User: The target is the Phage Tail Collar Domain from Azospirillaceae: MSDSFIGETRYIAGTVIPEGWLKCDGAILPVKKYEALFMVIGWKYGGTPGSGENTTFALPNLMQTPEARSGMTPIIAYRGMFPQQR

The starting nanobody, numbered sequentially along the chain, is: QVQLQESGGGLVQAGGSLRLSCAASGGTIRNLRMAWFRQAPGKAREFAAGIGVALGITDYEDSVKGRFTISRDNAKNTMYLQMNSLKPEDTAVYYCAAARLSRGGDFDREELYDYWGKGTQVTVSS

This is the structural model for those sequences.
Amino acid sequence: MSDSFIGETRYIAGTVIPEGWLKCDGAILPVKKYEALFMVIGWKYGGTPGSGENTTFALPNLMQTPEARSGMTPIIAYRGMFPQQR
Amino acid sequence: QVQLQESGGGLVQAGGSLRLSCAASGGTIRNLRMAWFRQAPGKAREFAAGIGVALGITDYEDSVKGRFTISRDNAKNTMYLQMNSLKPEDTAVYYCAAARLSRGGDFDREELYDYWGKGTQVTVSS
Repeated sequence: MSDSFIGETRYIAGTVIPEGWLKCDGAILPVKKYEALFMVIGWKYGGTPGSGENTTFALPNLMQTPEARSGMTPIIAYRGMFPQQR
Repeated sequence: QVQLQESGGGLVQAGGSLRLSCAASGGTIRNLRMAWFRQAPGKAREFAAGIGVALGITDYEDSVKGRFTISRDNAKNTMYLQMNSLKPEDTAVYYCAAARLSRGGDFDREELYDYWGKGTQVTVSS
């Protein structure tokens, strides 16, 4: 058995998003609700830098990839293990 | 595992101030999301204030916003709640709580918190 890493992305054939995952549709998310994911991806895909409750970041938008256009759903984990790094 | 201990509660007159402390042992709070919840007599426990790990992120229940200030000192492994302009309706047992950041979600979701203190009584008279 394996656990997902926060920020891990994959495509699933179905439309039901697993618990702990979000669709990679470029949504703007509040940092205060998704702080762990933010610590992994930061503002790489957009959002409003800042501090406090108004800070947001964006998910990657993978909806125009060949896989998504063929009917698969791109998803990203917001819960799980932190990736190891320096 | 992390153990949390509140202190600083007591009796204070309306308009007064108190500072609550939540000292942690058995692990560091450096990577924990932390919060204060409170339970008034005969009521369900409710969120009061929360503090994240990054960017100075905090969250407050509307009824305490502007009067309460949450803070943390990672070097002392302690979280604080400064309570000013206290009102009788602030009377409650105050609990500190901590969550592993990997759980995600809103600050006010009790089910996301892994570690809880035993509570400290705050009574605001008059």

Reply: Every structure and binding outcome discussed here is a computational prediction, not a measurement.

User: What happens with Leu55Ile and Ile57Tyr in the binder's CDR2?

Reply: The variant is predicted to bind worse, so the starting design remains the reference. Leu55 rests against the target's Phe38 and Trp43, and Ile57 against its Val31 and Lys32. Both replacements can make nonpolar contacts, but earlier branching at 55 or a bulky ring at 57 may fit poorly. The variant has no reliable pose to show which.

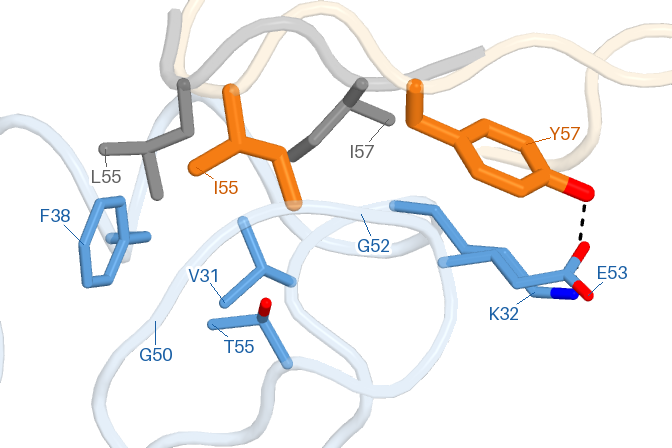
Leu55Ile and Ile57Tyr near the target's Val31, Lys32 and Phe38, with old side chains gray, new ones orange and target residues blue. In every panel, a dashed line is a polar contact in that particular model; some don't hold up in repeat predictions, and the text doesn't count them.

User: How about Ile57Thr, with Arg103Phe and Phe107Leu in CDR3?

Reply: This ranks worse and is set aside. In the reference, Ile57 and Phe107 both lean on the target's Lys32, while Arg103 only grazes its Arg79. Smaller side chains might cover the lysine's hydrocarbon stem less well, though the variant's placement is too uncertain to tell.

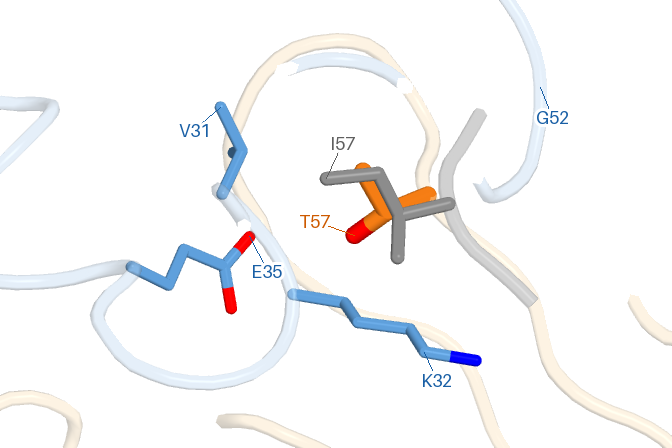
Ile57Thr with the target's Val31, Lys32 and Glu35.

User: And Gly52His with Ile57Asp, both in CDR2?

Reply: By the score it is far inferior, and no dependable pose emerges. Gly52 just brushes the target's Glu35, where a histidine ring may lack room. Aspartate would put a charge on the greasy contact Ile57 makes with the target's Val31 and Lys32. Either could be costly.

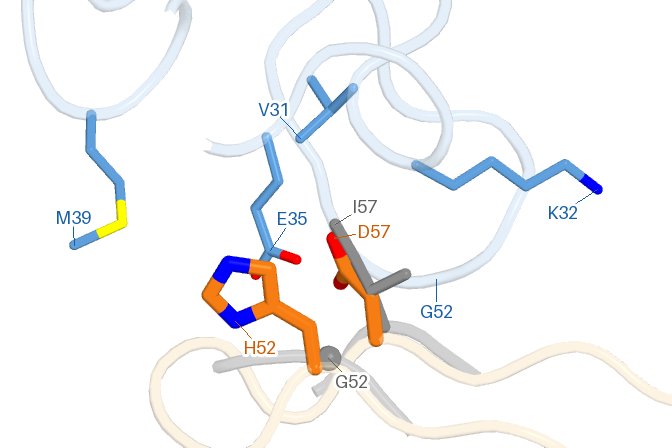
Gly52His and Ile57Asp overlaid on the reference pose, near the target's Val31, Lys32 and Glu35.

User: What does Gly52Arg with Asp59Asn do?

Reply: Predicted binding is worse. The binder's Asp59 forms a salt bridge with the target's Lys32, which neutral asparagine cannot reproduce. Arginine at 52 could in principle pair with the target's Glu35, but it is much larger than glycine. The model cannot place this variant with confidence.

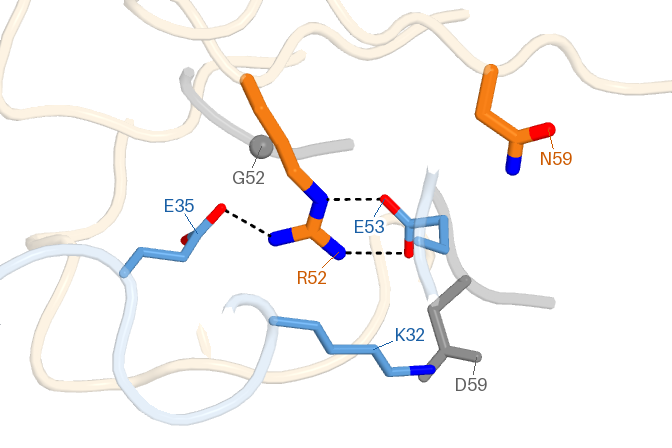
Gly52Arg and Asp59Asn beside the target's Lys32, Glu35 and Glu53.

User: What about Ser102Asn, Asp106Thr and Arg109Asp in CDR3?

Reply: The variant ranks better and becomes the reference. The pose shifts: where Ser102 made only glancing contacts, Asn102 forms a backbone hydrogen bond with the target's Phe82. Position 106 trades a salt bridge to the target's Lys33 for packing on its Tyr78. Arg109 had no stable partner, whereas Asp109 pairs with the target's Arg79, and the binder's Gly104 gains a backbone bond to the target's Gly80.

The shift has costs. The binder loses hydrogen bonds from Arg33 and Gly105 and the Asp59 salt bridge, and its framework Lys65 comes near the target's like-charged Lys32. The new hold on target residues 78 to 82 seems to outweigh this, though no single mutation can be credited.

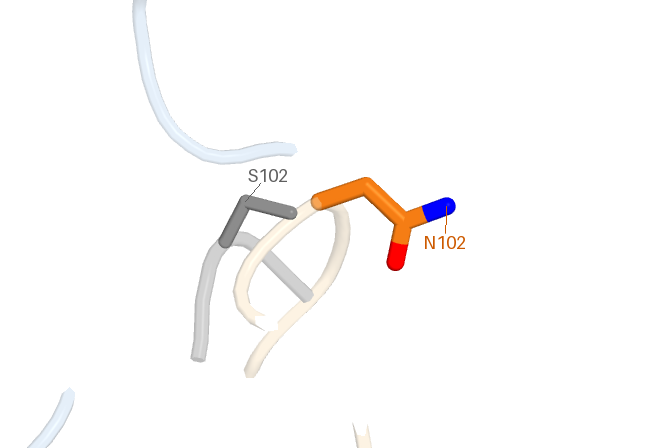
Ser102Asn, with the old binder overlaid on the new pose and no target residue near enough to draw.

User: How does Arg103Phe with Glu111Thr compare with that reference?

Reply: It ranks worse, without a trustworthy pose. In the reference, Arg103 forms a salt bridge with the target's Asp3 and lies against its Met81. Phenylalanine gives up that charge pair, perhaps without compensation here. Glu111, also in CDR3, has no lasting contact, so its part is unclear.

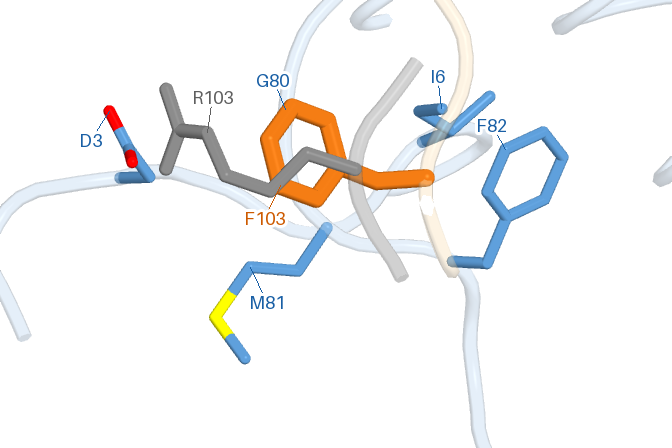
Arg103Phe overlaid on the reference pose, near the target's Asp3, Met81 and Phe82.

User: And Leu101Thr with Gly105Val?

Reply: This CDR3 pair is predicted to bind far worse. Leu101 sits against the target's Met39 and Phe82, and Gly105 skims its Ala36, Tyr78 and Arg79. Both replacements branch close to the backbone and might crowd the interface or strain the loop, but there is no firm model to check.

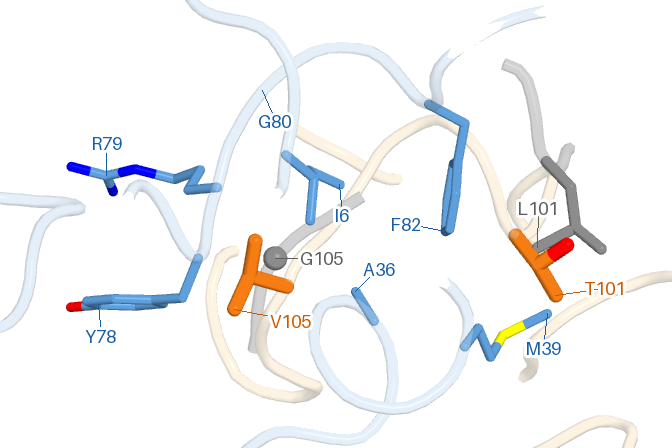
Leu101Thr and Gly105Val overlaid on the reference pose, among the target's Ala36, Met39, Tyr78 and Phe82.

User: What do Ile57Thr, Arg103Phe and Phe107Leu do on the current reference?

Reply: They rank about the same, so the reference stays. Thr57 keeps isoleucine's contacts with the target's Val31 and Lys32. Phe103 loses the bridge to the target's Asp3 but spreads over its Ser2, Arg79, Gly80 and Met81, while the binder's Glu111 gains a salt bridge to that Arg79. Leu107 only grazes the target's Glu35, which Phe107 pressed against.

Gains and losses may cancel. The same mutations hurt the starting design, so their effect depends on the rest of the binder.

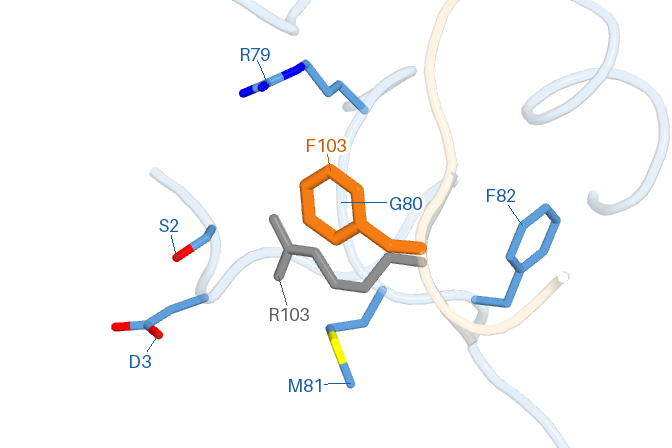
Arg103Phe with the target's Ser2, Asp3, Arg79, Gly80 and Met81.

User: How does Thr106Ser with Asp109Tyr fare?

Reply: It is inferior by the score, and its pose is unresolved. Serine lacks the methyl group that may help Thr106 nestle against the target's Tyr78. Tyrosine cannot replace the salt bridge between Asp109 and the target's Arg79. Either loss could explain the drop.

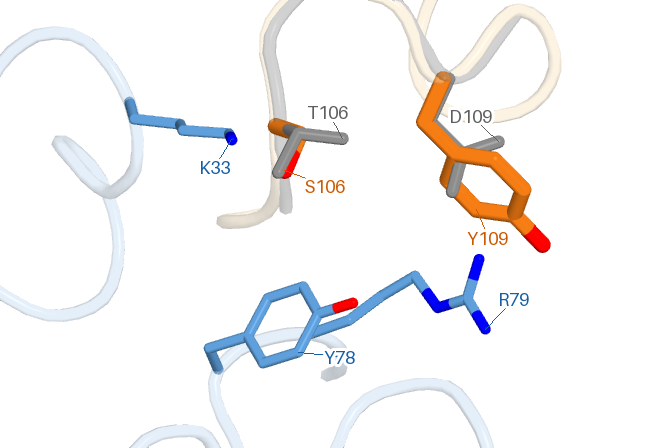
Thr106Ser and Asp109Tyr overlaid on the reference pose, beside the target's Lys33, Tyr78 and Arg79.

User: What about Leu101Ser with Arg103Phe?

Reply: This variant is predicted to bind far better and is the new reference. Leu101 lay against the target's Met39 and Phe82, whereas Ser101 hardly reaches Phe82, and the binder's Arg33 in CDR1 now packs on that ring. Phe103 exchanges the bridge to the target's Asp3 for a broad contact across its Arg79, Gly80 and Met81. The binder's Asp59 and Glu111 gain salt bridges to the target's Lys32 and Arg79, respectively.

Earlier variants with Phe103 brought no gain, so the small serine may let the loop and ring settle. Neither mutation is tested alone, however.

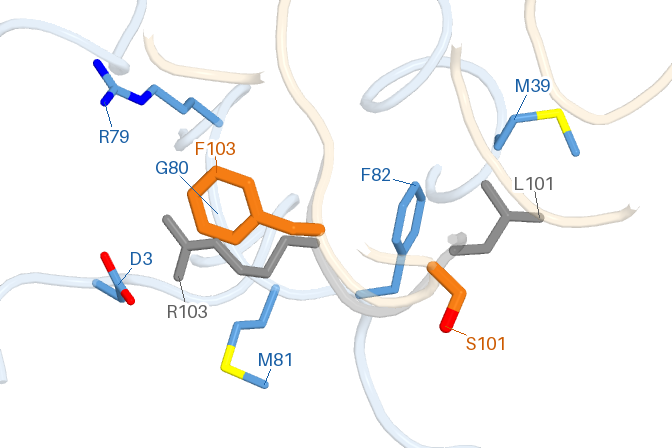
Leu101Ser and Arg103Phe with the target's Met39, Arg79, Gly80, Met81 and Phe82.

User: And Asp59Ser, Ser101Thr and Phe103Leu together?

Reply: They rank far worse, with no convincing pose. Serine forfeits the salt bridges Asp59 now makes with the target's Lys32 and Lys33. Threonine adds a branch where Ser101 sits lightly by the target's Phe82, and leucine lacks the flat face Phe103 lays across target residues 79 to 81. Any of these could contribute.

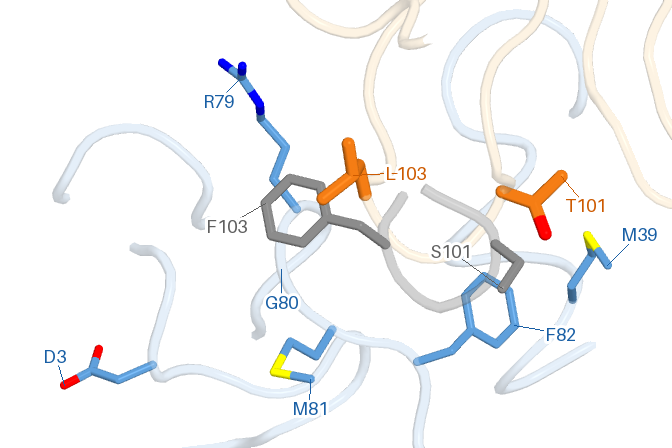
Ser101Thr and Phe103Leu near the target's Arg79, Gly80, Met81 and Phe82.

User: What comes of Asn102Leu, Phe103Arg and Asp109Arg?

Reply: Predicted binding is far worse, and the variant cannot be placed reliably. Arg109 would face the target's Arg79 with a like charge in place of aspartate's salt bridge, and Arg103 would replace the ring beside that same arginine. Repulsion is plausible. Asn102 bonds to the target's Phe82 through its backbone, so leucine's effect is harder to judge.

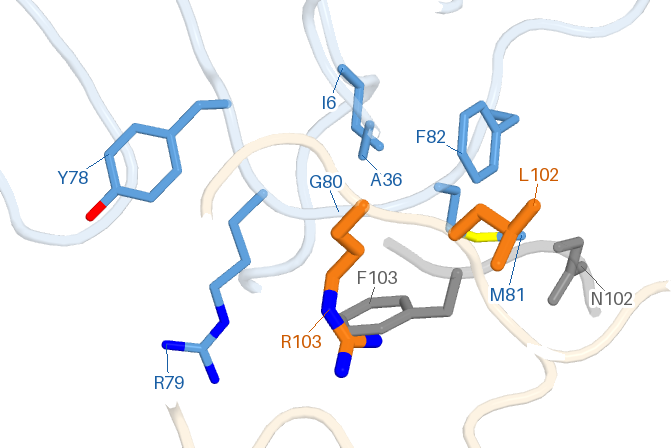
Asn102Leu and Phe103Arg overlaid on the reference pose, by the target's Arg79, Met81 and Phe82.

User: How about Arg33Val with Gly105Arg?

Reply: The score puts it far below the reference. The binder's Arg33 both pairs with the target's Glu35 and leans on its Phe82, and valine has neither the charge nor the reach. Arginine at 105 would add bulk and positive charge where glycine skims the target's Arg79. With no settled pose, both explanations are tentative.

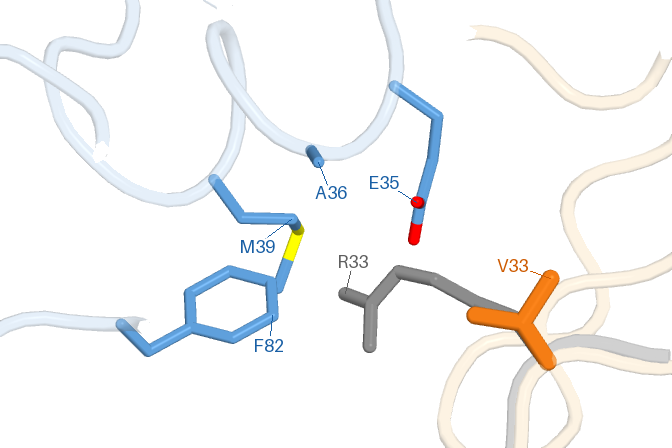
Arg33Val overlaid on the reference pose, near the target's Glu35, Met39 and Phe82.

User: What happens with Asn102Trp and Glu111Thr?

Reply: The pair is superior by the score and is carried forward as the reference. Trp102 keeps the backbone hydrogen bond that asparagine made with the target's Phe82. Thr111 replaces glutamate's salt bridge to the target's Arg79 with a hydrogen bond, so a neutral polar group can serve there. These contacts do not explain the gain. Glu111Thr also appeared in a variant that ranked worse, so it is not an assured benefit.

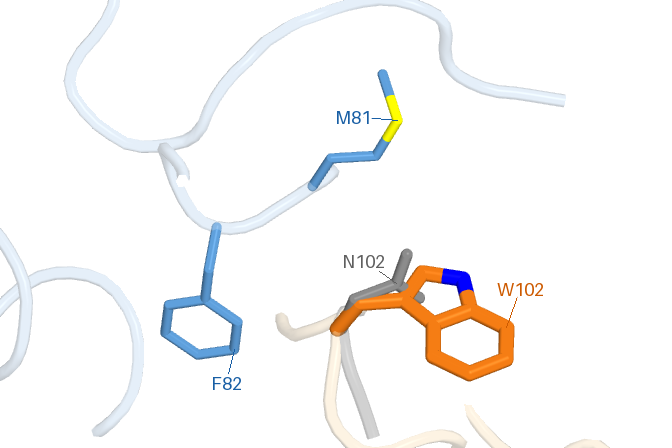
Asn102Trp beside the target's Met81 and Phe82.

User: And Arg33Phe with Thr58Trp?

Reply: That ranks far worse and yields no credible pose. Phenylalanine might still touch the target's Phe82, but it cannot keep the salt bridge from the binder's Arg33 to the target's Glu35. In CDR2, Thr58 only brushes the target's Lys32, and tryptophan could be too large there.

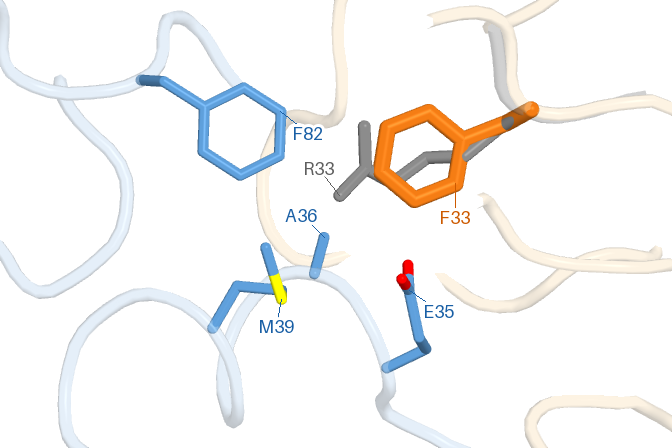
Arg33Phe overlaid on the reference pose, with the target's Glu35, Met39 and Phe82.

User: What do Gly52Leu, Leu55Tyr and Phe103Val do?

Reply: The variant is predicted to bind far worse, with its position left uncertain. Leucine adds bulk where Gly52 approaches the target's Glu35, and tyrosine reshapes the contact Leu55 makes with the target's Phe38. Valine would probably cover less of target residues 79 to 81 than Phe103. The three effects cannot be separated.

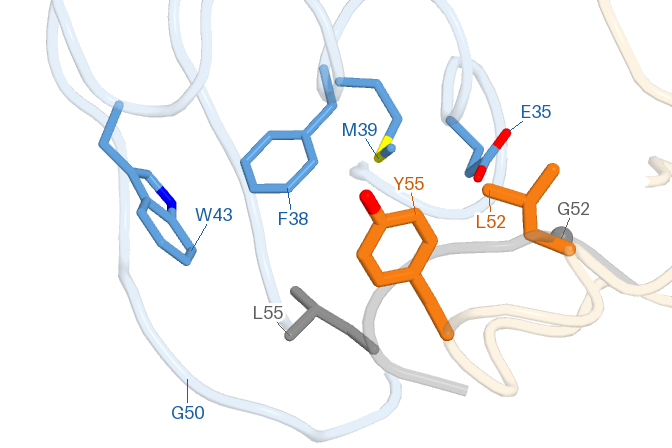
Gly52Leu and Leu55Tyr overlaid on the reference pose, near the target's Glu35, Phe38 and Trp43.

User: How does Trp102Leu with Gly104Asp compare?

Reply: It is far inferior by the score. Trp102 and Gly104 form backbone hydrogen bonds with the target's Phe82 and Gly80, respectively. The replacements keep those backbone groups, but aspartate may not allow the close approach or loop shape that glycine does. No reliable structure confirms this, and leucine may also contribute.

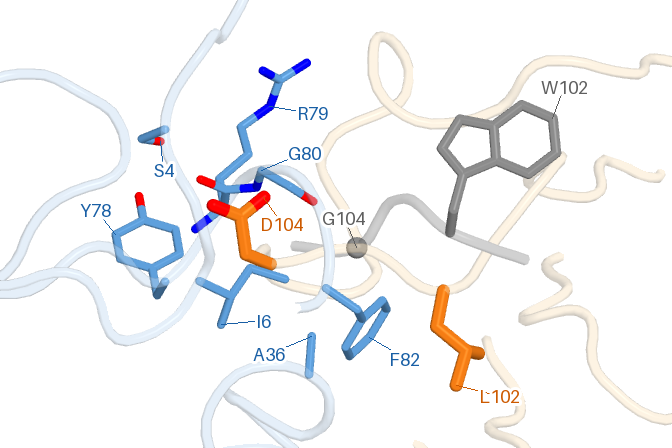
Trp102Leu and Gly104Asp overlaid on the reference pose, among the target's Ile6, Arg79, Gly80 and Phe82.

User: What about Gly52Asp with Thr106Val?

Reply: This ranks far worse, and the model finds no secure placement. Aspartate would bring a negative charge near the target's Glu35, although every replacement of Gly52 has accompanied a drop, which suggests limited space. Thr106 rests against the target's Tyr34 and Tyr78, and valine keeps its shape but loses the hydroxyl.

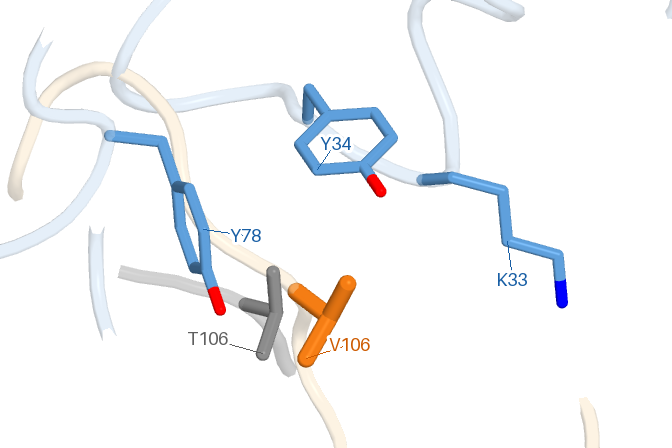
Thr106Val overlaid on the reference pose, beside the target's Lys33, Tyr34 and Tyr78.

User: And Val53Lys, Phe103Ile and Gly104Trp?

Reply: Predicted binding is far worse, with no clear pose. Val53 in CDR2 bonds to the target's Glu35 through its backbone, so lysine's charge need not help. Isoleucine removes the ring lying over target residues 79 to 81, and tryptophan could obstruct the backbone pairing of Gly104 with the target's Gly80.

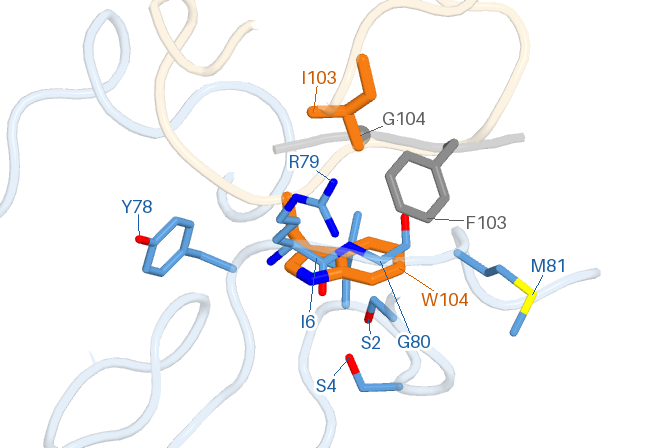
Phe103Ile and Gly104Trp overlaid on the reference pose, near the target's Ile6, Arg79, Gly80 and Met81.

User: Which design ranks best overall?

Reply: The one carrying Leu101Ser, Ser102Trp, Arg103Phe, Asp106Thr, Arg109Asp and Glu111Thr, all in CDR3. It is predicted to bind far better than the start, with moderate confidence in its interface.

Its sequence is: QVQLQESGGGLVQAGGSLRLSCAASGGTIRNLRMAWFRQAPGKAREFAAGIGVALGITDYEDSVKGRFTISRDNAKNTMYLQMNSLKPEDTAVYYCAAARSWFGGTFDDETLYDYWGKGTQVTVSS

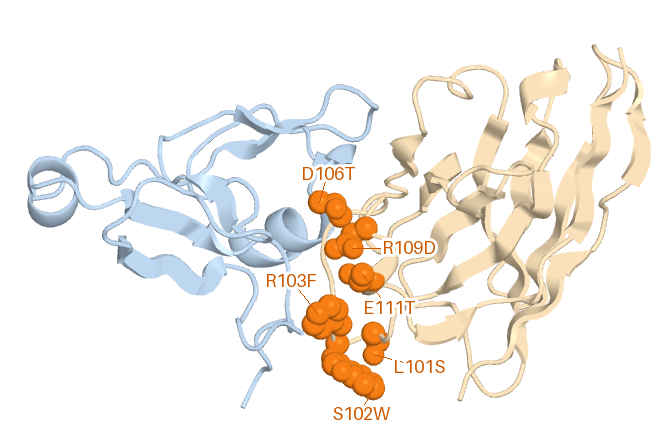
The final complex, with the target pale blue, the binder pale orange and side chains differing from the start as orange spheres.

User: What does this target want from a binder?

Reply: The predictions favor a CDR3 laid along the target's loop from Tyr78 to Phe82. Binder positions 102 and 104 supply backbone hydrogen bonds, with tryptophan and glycine in the best design. A flat aromatic ring at 103 works together with a small serine at 101. Threonine at 106 meets the target's Tyr34 and Tyr78, while an acid at 109 and a hydrogen-bonding side chain at 111 engage its Arg79.

On the target's helical surface, they favor keeping the binder's Arg33 and the Val53 backbone directed at the target's Glu35, with Phe107 packed against it. The binder's Ala54, Leu55 and Ile57 give nonpolar cover to the target's Met39, Phe38 and Val31, and an acid at 59 complements its Lys32 and Lys33.

They disfavor adding side chains at the binder's glycines 52, 104 and 105, putting threonine at 101 or aliphatic residues at 103, and removing the charges at 33, 59 and 109. Since mutations always come in groups, each single-position preference remains an inference.